Client: This site on an Actinomycetes N-acetyltransferase mixes a glycine-rich loop, which offers mostly backbone, with helices bearing aromatic and basic side chains. How does a nanobody satisfy such different chemistries at once?

The target sequence is: MTSQGTEESGTSDVSVTNDEAGQQYTASLDGESVGTAAYERSGDSIVFTHTVVEPAAEGRGVGSALVRHALDEAREQQLTVVPKCQFVAAYIERHPEYQDLTN

The starting nanobody is: EVQLQASGGGLVQAGGSLRLSCAASRSILGFFFLGWYRQAPGKQRELVASIFDDGEIYYPDSVKGRFAISRDNAENTVYLQMNSLKPEDTAVYYCNTMSFSSRDFWGQGTQVTVSS

The predicted pose of the binder on its target:
């Protein structure tokens, strides 16, 4: 594993996929779904509406993995991010590299 | 509700150092992030350091290179090491969290006064 940020306290075993049919990103640990970040597409915008992390999975980097993956994909697709979800908004505020996504 | 107790403040001369502690009433592993904030008289509260649930750390430019956040999960404690202190660092310092499962609670802060 050559990725930075894959330490035990970070995202080493968290995998994130986009469930487009369900309009949400899904995080998995050990093959089990442990969190989601829901969104709505509107033209060239993606609106993040809420983020849920299972209580037993909190503190294991699931929230950050969800948000980071979703923001990286939004950048790749040249989408404007509307962070109605407080967790996405807080992440952007503290990661200046994503602030240009919100206009 | 989570109780957060900040301590370790005091009076220090410019160029000096202080280490602040924030003790939590429950495991800090369950937070999305934990942050240190400060508020000087007549100013808005501002973030000065944070650590996310994946261990990633953020500092604003005003303190970057001078402040260091760390945590001790076994002791449910987060620290803020403040070096090369300046009079403009004078403020009440607070810690707070954002969590998926509980509401945040602002505890009492600790006064840091940096004399010139």
């Amino acid at each position: 594993m050559t990725s930075q940020g894959t330490e035990e306290s970070g995202t080493s075993d968290v995998s994130v996929t986009n469930d487009e049919a369900g309009q949400q990103y899904t995080a998995s640990l050990d093959g089990e779904s442990v969190g989601t970040a829901a969104y709505e597409r509107s033209g060239d915008s993606i609106v993040f509406t809420h983020t849920v992390v299972e209580p037993a999975a909190e503190g294991r980097g699931v929230g950050s993995a969800l948000v980071r993956h979703a923001l990286d994909e939004a950048r790749e697709q040249q989408l404007t991010v509307v962070p109605k979800c407080q967790f996405v908004a807080a992440y952007i505020e503290r990661h200046p590299e994503y602030q240009d996504l919100t206009n | 509700e989570v109780q957060l107790q900040a301590s370790g403040g005091g009076l220090v001369q410019a160029g000096g150092s202080l280490r602040l502690s924030c003790a939590a009433s429950r495991s800090i592993l369950g937070f999305f992030f934990l942050g240190w904030y400060r508020q000087a008289p007549g100013k808005q509260r501002e973030l000065v350091a944070s650590i996310f649930d994946d261990g990633e750390i953020y500092y604003p430019d005003s303190v970057k290179g001078r402040f260091a956040i760390s945590r001790d999960n076994a002791e449910n404690t987060v620290y803020l090491q403040m070096n090369s202190l300046k009079p403009e660092d004078t403020a009440v310092y607070y810690c707070n969290t954002m969590s998926f499962s509980s509401r945040d609670f602002w505890g009492q802060g600790t006064q840091v006064t940096v004399s010139s």

Consultant: All structures and binding outcomes here come from computation, with nothing measured. Numbering runs sequentially along each chain, without an antibody scheme. In the starting model, binder D53 hydrogen-bonds where the target's loop enters a helix, around G61 to S64. Binder F32 and F100 lie against target F87, while binder F33, Y37, L47, F52 and Y58 gather around target R94.

Client: How does E56A in CDR2 alter the interaction?

Consultant: The predicted interaction is about the same, so the starting design remains the current lead. Binder E56 rests against target H95 and hydrogen-bonds to it, whereas alanine makes no lasting contact. Binder L29 also loses its backbone bond to target G59. Apparently these contacts can be spared here.

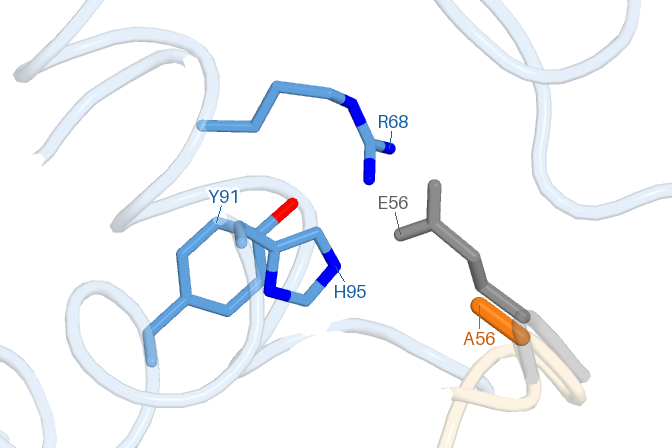
E56A is shown near target R68, Y91 and H95, with the old side chain gray, the new one orange and target residues blue. These views use one predicted model apiece and draw its polar contacts as dashes; the discussion ignores those that don't recur across predictions.

Client: Would F100V in CDR3 help or hurt?

Consultant: It is predicted to hurt badly. The phenylalanine spans target T51, V53, E58, G63 and F87, but valine reaches only V53 and E58. It is probably too short to fill this space between strand, loop and helices.

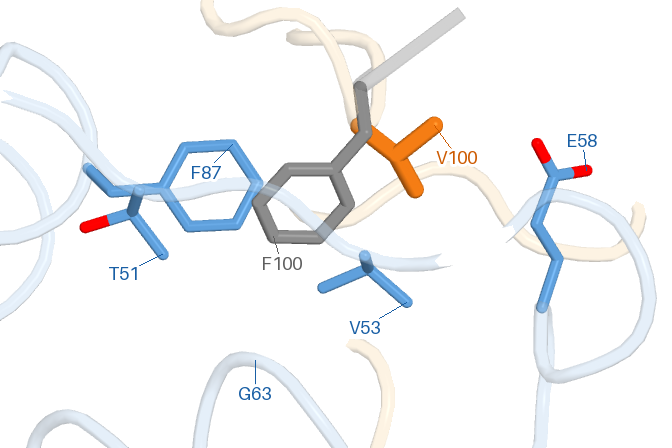
F100V is shown with target T51, V53, E58, G63 and F87.

Client: What happens to binding when CDR2 carries D53L?

Consultant: Predicted binding deteriorates sharply, and the binder cannot be placed reliably. The aspartate hydrogen-bonds to the backbone of target G63 and S64, and to the S64 side chain. The first turn of a helix exposes amide groups that welcome a carboxylate. Leucine is similar in size but cannot accept those bonds, which likely explains the loss.

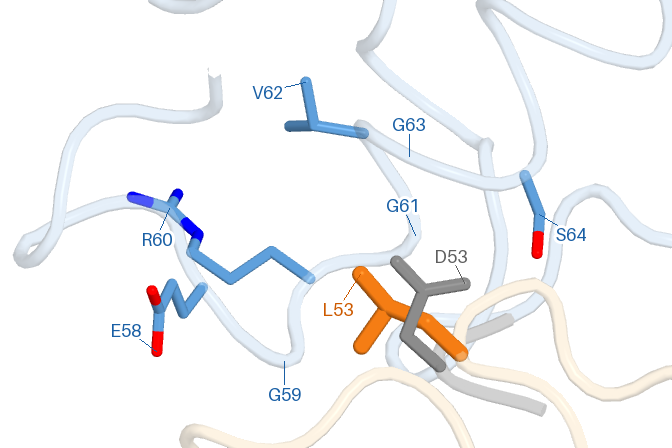
D53L is laid onto the earlier design's pose beside target residues E58 through S64.

Client: How does F31R/Y58A change the interaction?

Consultant: The modelled interaction is diminished. In CDR1, F31 only grazes target G59, and arginine finds no stable partner. In CDR2, Y58 lies against target R94, which alanine hardly reaches. The bond from binder L29 to G59 also goes. Thinner cover for R94 is a plausible cause, but the two edits cannot be separated.

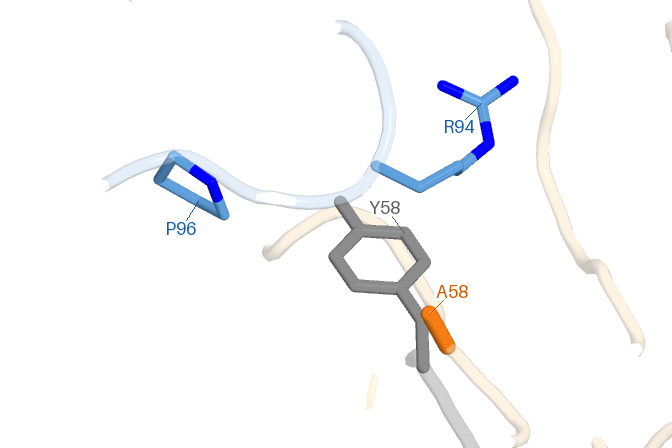
Y58A is shown beside target R94 and P96.

Client: Would I57T/Y58V in CDR2 help or hurt?

Consultant: It is expected to help, and this variant becomes the current lead. Position 57 has no persistent target contact before or after. V58 keeps the contact with target R94, so a ring is not required there. Binder S50 gains a hydrogen bond to R94, while binder F100 loses touch with target T51. The arginine may settle better among its neighbors, though neither edit can take the credit alone.

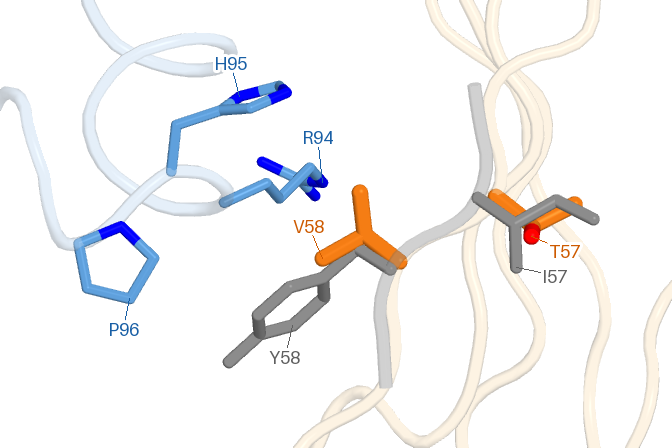
I57T/Y58V is shown with target R94, H95 and P96.

Client: What happens to binding with F33V/S99T?

Consultant: Predicted binding improves, so both edits join I57T/Y58V in the current lead. In CDR1, V33 keeps the phenylalanine's contact with target R94 but gives up A90. In CDR3, position 99 just brushes target F87 either way. Binder S50 now also rests against R94, and binder F32 leaves target Y91. A closer fit around the arginine is one reading, but the individual contributions are unknown.

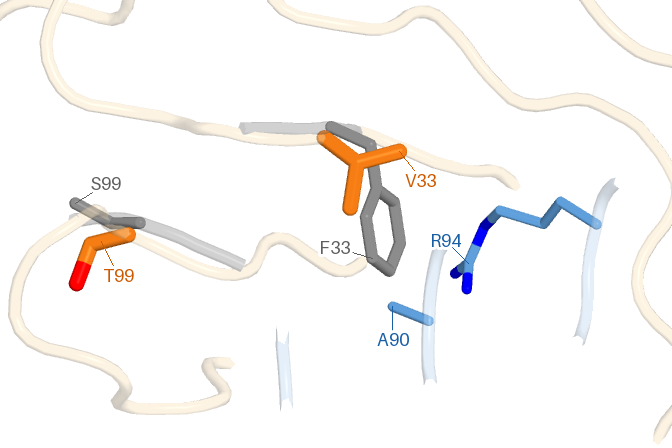
F33V/S99T is shown near target A90 and R94.

Client: How does D53Y alter the interaction?

Consultant: It is greatly diminished in the prediction, with no dependable binding arrangement. In the current lead, D53 bonds to the target backbone from G61 through S64. Tyrosine can hydrogen-bond, but its hydroxyl is neutral and sits beyond a bulky ring. Like leucine, it seems a poor substitute for a compact carboxylate.

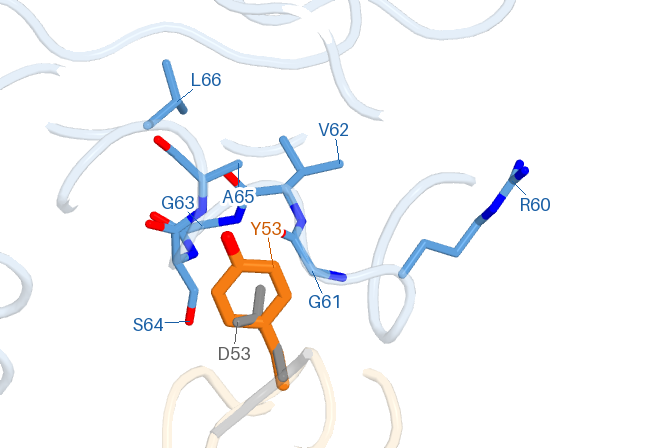
D53Y is laid onto the earlier design's pose beside target residues R60 through L66.

Client: Would T99V in CDR3 help or hurt?

Consultant: Hurt, according to the prediction. Both side chains only skim target F87, so the contacts do not explain it. Valine swaps threonine's hydroxyl for a methyl, and that hydroxyl might support the binder's own loop or suit the surrounding water.

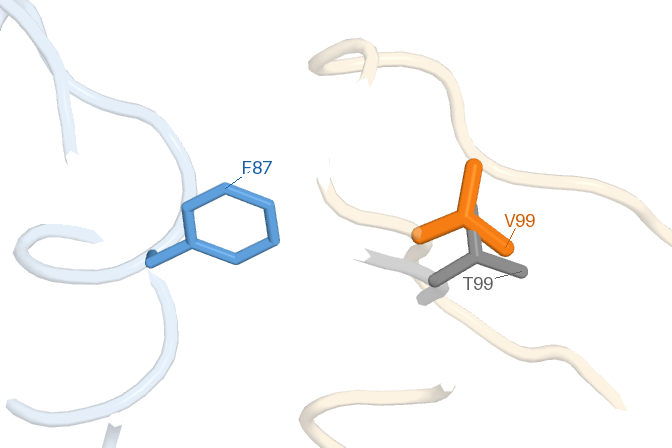
T99V is shown beside target F87.

Client: What happens to binding with F100I?

Consultant: Computed binding deteriorates. Isoleucine keeps target V53, E58 and F87 but misses G63, and binder D53 loses its bond to the target V62 backbone. Together with the valine result, this suggests that hydrophobicity alone does not replace a broad, flat ring.

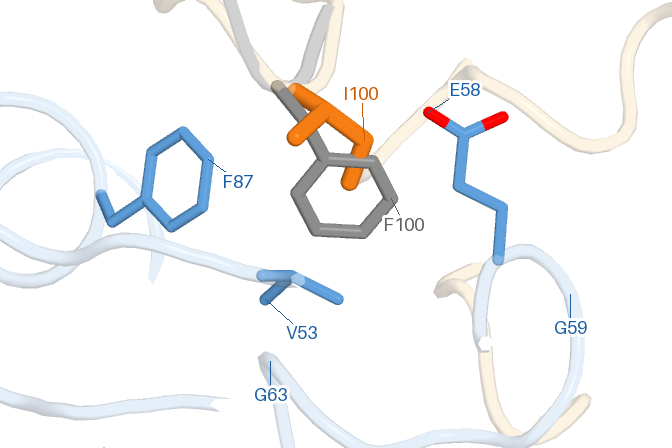
F100I is shown with target V53, E58, G59, G63 and F87.

Client: How does L29F/F100L affect the interaction?

Consultant: The predicted interaction is much weaker. In CDR1, F29 lies against target E58 and G59 but lacks L29's backbone bond to G59. L100, like isoleucine, misses target G63, and the bond from binder D53 to V62 again disappears. This fits a preference for phenylalanine at 100, although L29F may add to the cost.

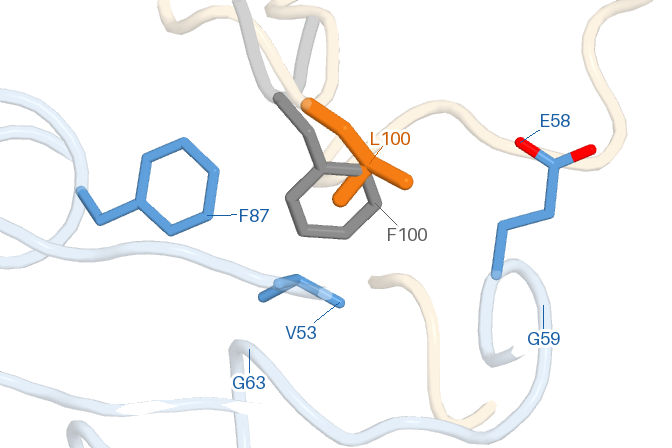
F100L is shown with target V53, E58, G59, G63 and F87.

Client: Would F32L/E56L help or hurt?

Consultant: It is expected to hurt severely, and no trustworthy complex emerges. In the current lead, F32 in CDR1 meets target G63 and F87, and E56 bonds to target H95. Since E56A was tolerated, suspicion falls on losing the F32 ring. Leucine at 56 could bring its own trouble, however.

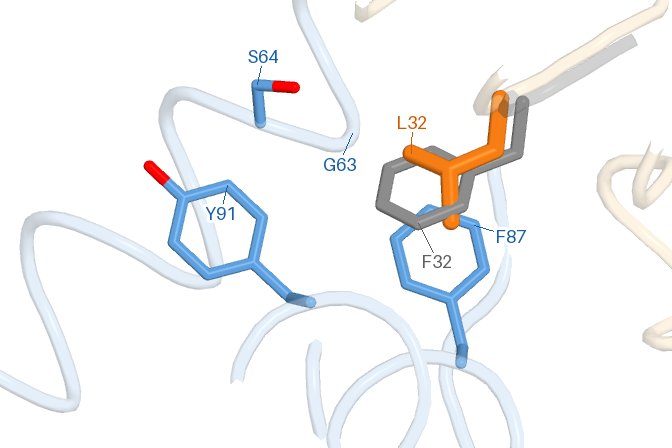
F32L is shown with target G63, S64, F87 and Y91.

Client: What happens to binding when CDR2 carries F52S?

Consultant: Modelled binding falls steeply. The ring nestles against target Y91, R94 and H95, whereas serine makes only a glancing contact with S64. Binder L47 loses its contact with R94, and the S50 bond to R94 and D53 bond to V62 both go. F52 thus appears to supply aromatic packing while keeping its neighbors in position.

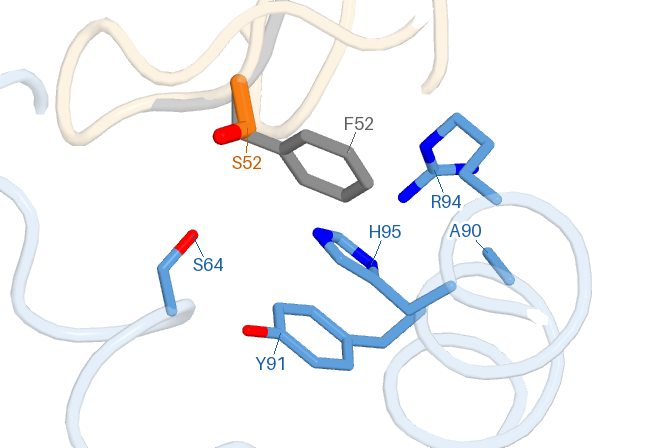
F52S is shown with target S64, A90, Y91, R94 and H95.

Client: How does S50E in CDR2 alter the interaction?

Consultant: The computed interaction is greatly diminished. Glutamate replaces serine's hydrogen bond to target R94 with a salt bridge, and binder L29 gains contact with target E58. However, binder V33 loses R94 and binder D53 loses V62. The longer, charged side chain may crowd this spot or shed water at a cost the salt bridge cannot repay.

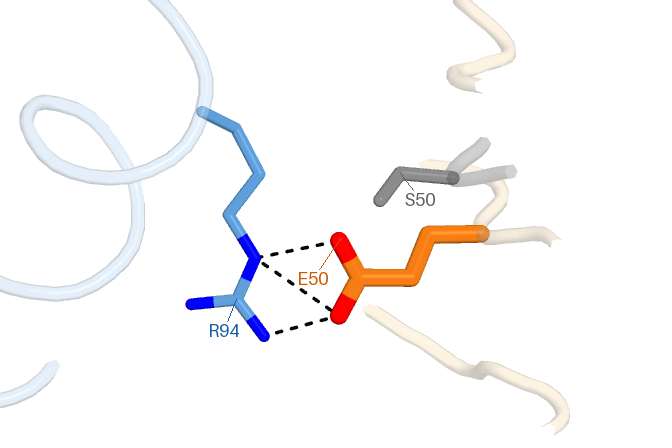
S50E is shown beside target R94.

Client: Would M98L in CDR3 help or hurt?

Consultant: It is predicted to help, and M98L is added to the current lead. Methionine contacts target Q86, F87 and A90, while leucine keeps just Q86 and F87. No new contact accounts for the gain. Leucine has less flexibility to lose on binding and may fit this helix face more neatly.

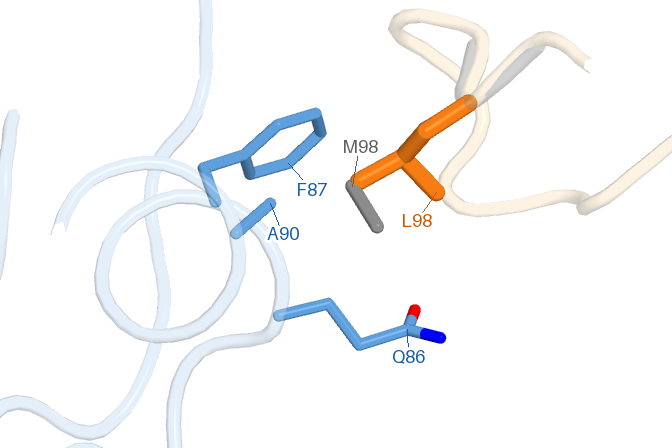
M98L is shown with target Q86, F87 and A90.

Client: What happens to binding with S50L/F52I?

Consultant: Predicted binding deteriorates heavily, leaving the binder's position uncertain. The variant removes both the hydroxyl that bonds to target R94 and the ring that meets Y91, R94 and H95. Each position has already responded poorly to a single edit, so either or both could be responsible.

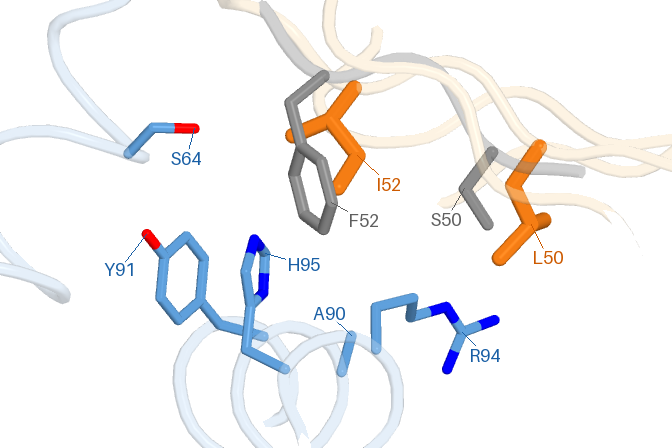
S50L/F52I is shown with target S64, A90, Y91, R94 and H95.

Client: How does F32W/F52D change the interaction?

Consultant: It is expected to be far weaker, and the model offers no convincing placement. Tryptophan may be too large for F32's space by target G63 and F87. Aspartate puts a charge where F52's ring met target Y91, R94 and H95. Losing that ring could suffice, so this says little about tryptophan alone.

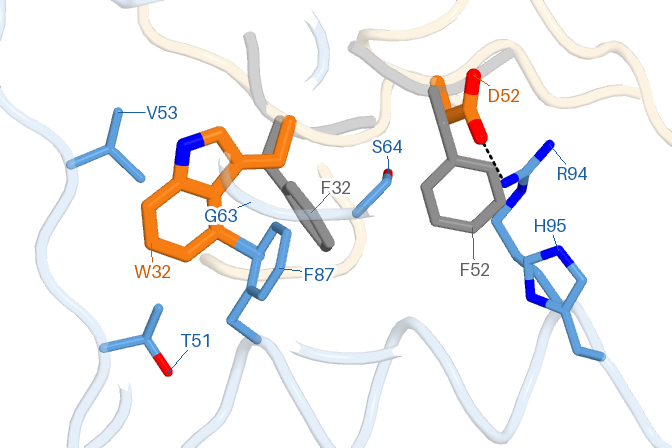
F32W/F52D is shown with target T51, V53, G63, S64, F87, R94 and H95.

Client: Would L29Y/D53E help or hurt?

Consultant: The prediction says hurt. Y29 loses the backbone bond to target G59 and only skirts E58 and G59. E53 still bonds to the target backbone at G59 and G61 through S64, but loses the backbone-to-backbone bond with G61 and the bond to the S64 side chain. Retaining a carboxylate seems to preserve the docking, unlike leucine or tyrosine at 53. The decline could come from glutamate's extra length or from L29Y.

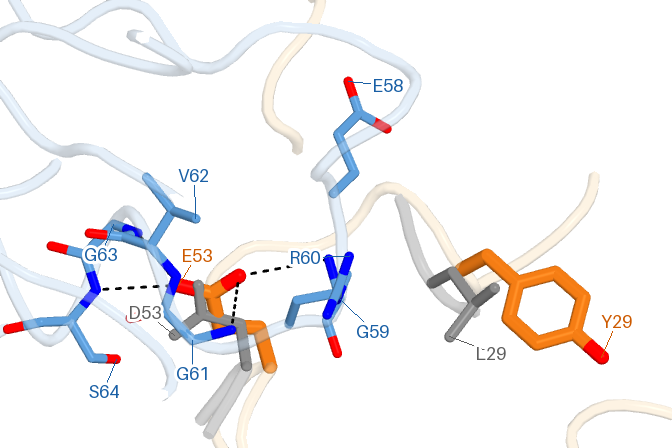
L29Y/D53E is shown beside target residues E58 through S64.

Client: What happens to binding with L98F?

Consultant: Modelled binding deteriorates. Both residues contact target Q86 and F87, so the contacts leave the result unexplained. Since leucine also outperforms methionine, a compact, branched side chain may suit this surface best.

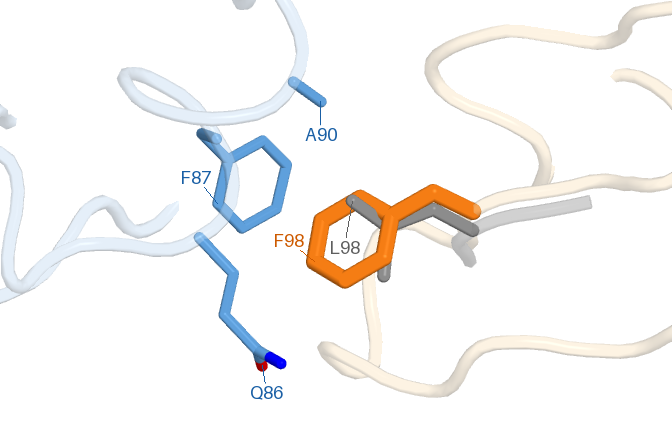
L98F is shown with target Q86, F87 and A90.

Client: How does L29K/D54W alter the interaction?

Consultant: The predicted interaction is much diminished. K29 gives up target G59 and scarcely reaches E58. In CDR2, W54 lies against target G61 and S64 but cannot make D54's salt bridge with R68. Next door, binder D53 loses its hold on G61 and V62. Disruption at the helix start is a likely cause, though the blame cannot be divided between the edits.

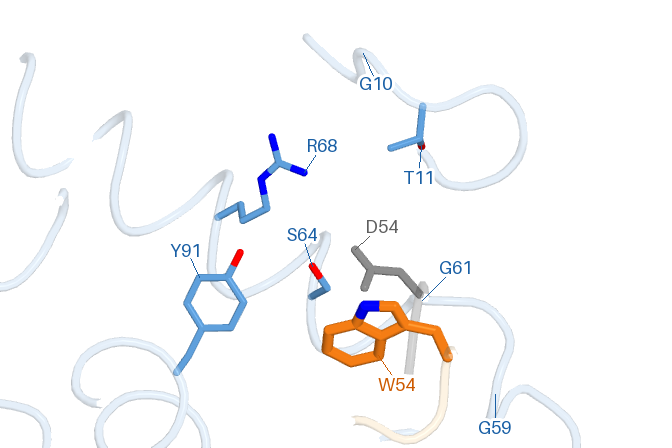
D54W is shown with target G10, T11, G59, G61, S64, R68 and Y91.

Client: Which design comes out best overall?

Consultant: The one carrying F33V/I57T/Y58V/M98L/S99T. It is predicted to bind far better than the start, with a confidently modelled interface.

Its sequence is: EVQLQASGGGLVQAGGSLRLSCAASRSILGFFVLGWYRQAPGKQRELVASIFDDGETVYPDSVKGRFAISRDNAENTVYLQMNSLKPEDTAVYYCNTLTFSSRDFWGQGTQVTVSS

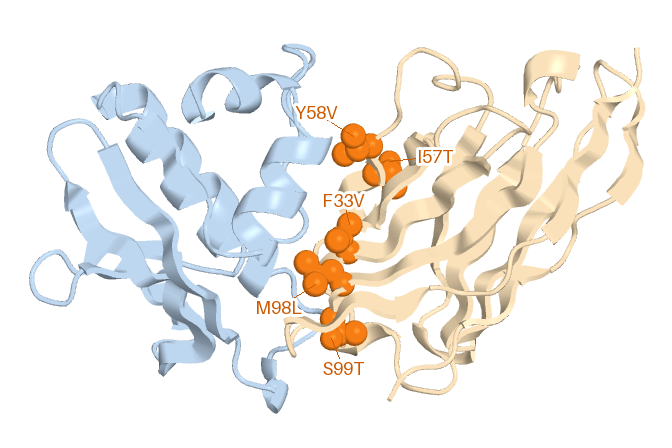
The whole final complex is shown with the target pale blue, the binder pale orange and the side chains that differ from the start as orange spheres.

Client: So what does this target want from a binder?

Consultant: The predictions favor aspartate at binder position 53, facing the target backbone from G61 to S64. They favor phenylalanine at 52 against target Y91, R94 and H95, and at 100 against target V53, E58 and F87. Keeping binder F32, L29 and D54, with its salt bridge to target R68, also looks prudent, although those were changed only in paired edits.

Around target R94, the favored arrangement is a small polar serine at binder 50, alongside framework Y37 and L47, with valines at 33 and 58 that each arrived with a partner edit. Near target F87, leucine is preferred at binder 98, and threonine over valine at 99. Binder E56 appears dispensable.

The predictions argue against bulky neutral residues at 53, smaller replacements for the rings at 52 and 100, phenylalanine at 98, and glutamate at 50, even though it forms a salt bridge.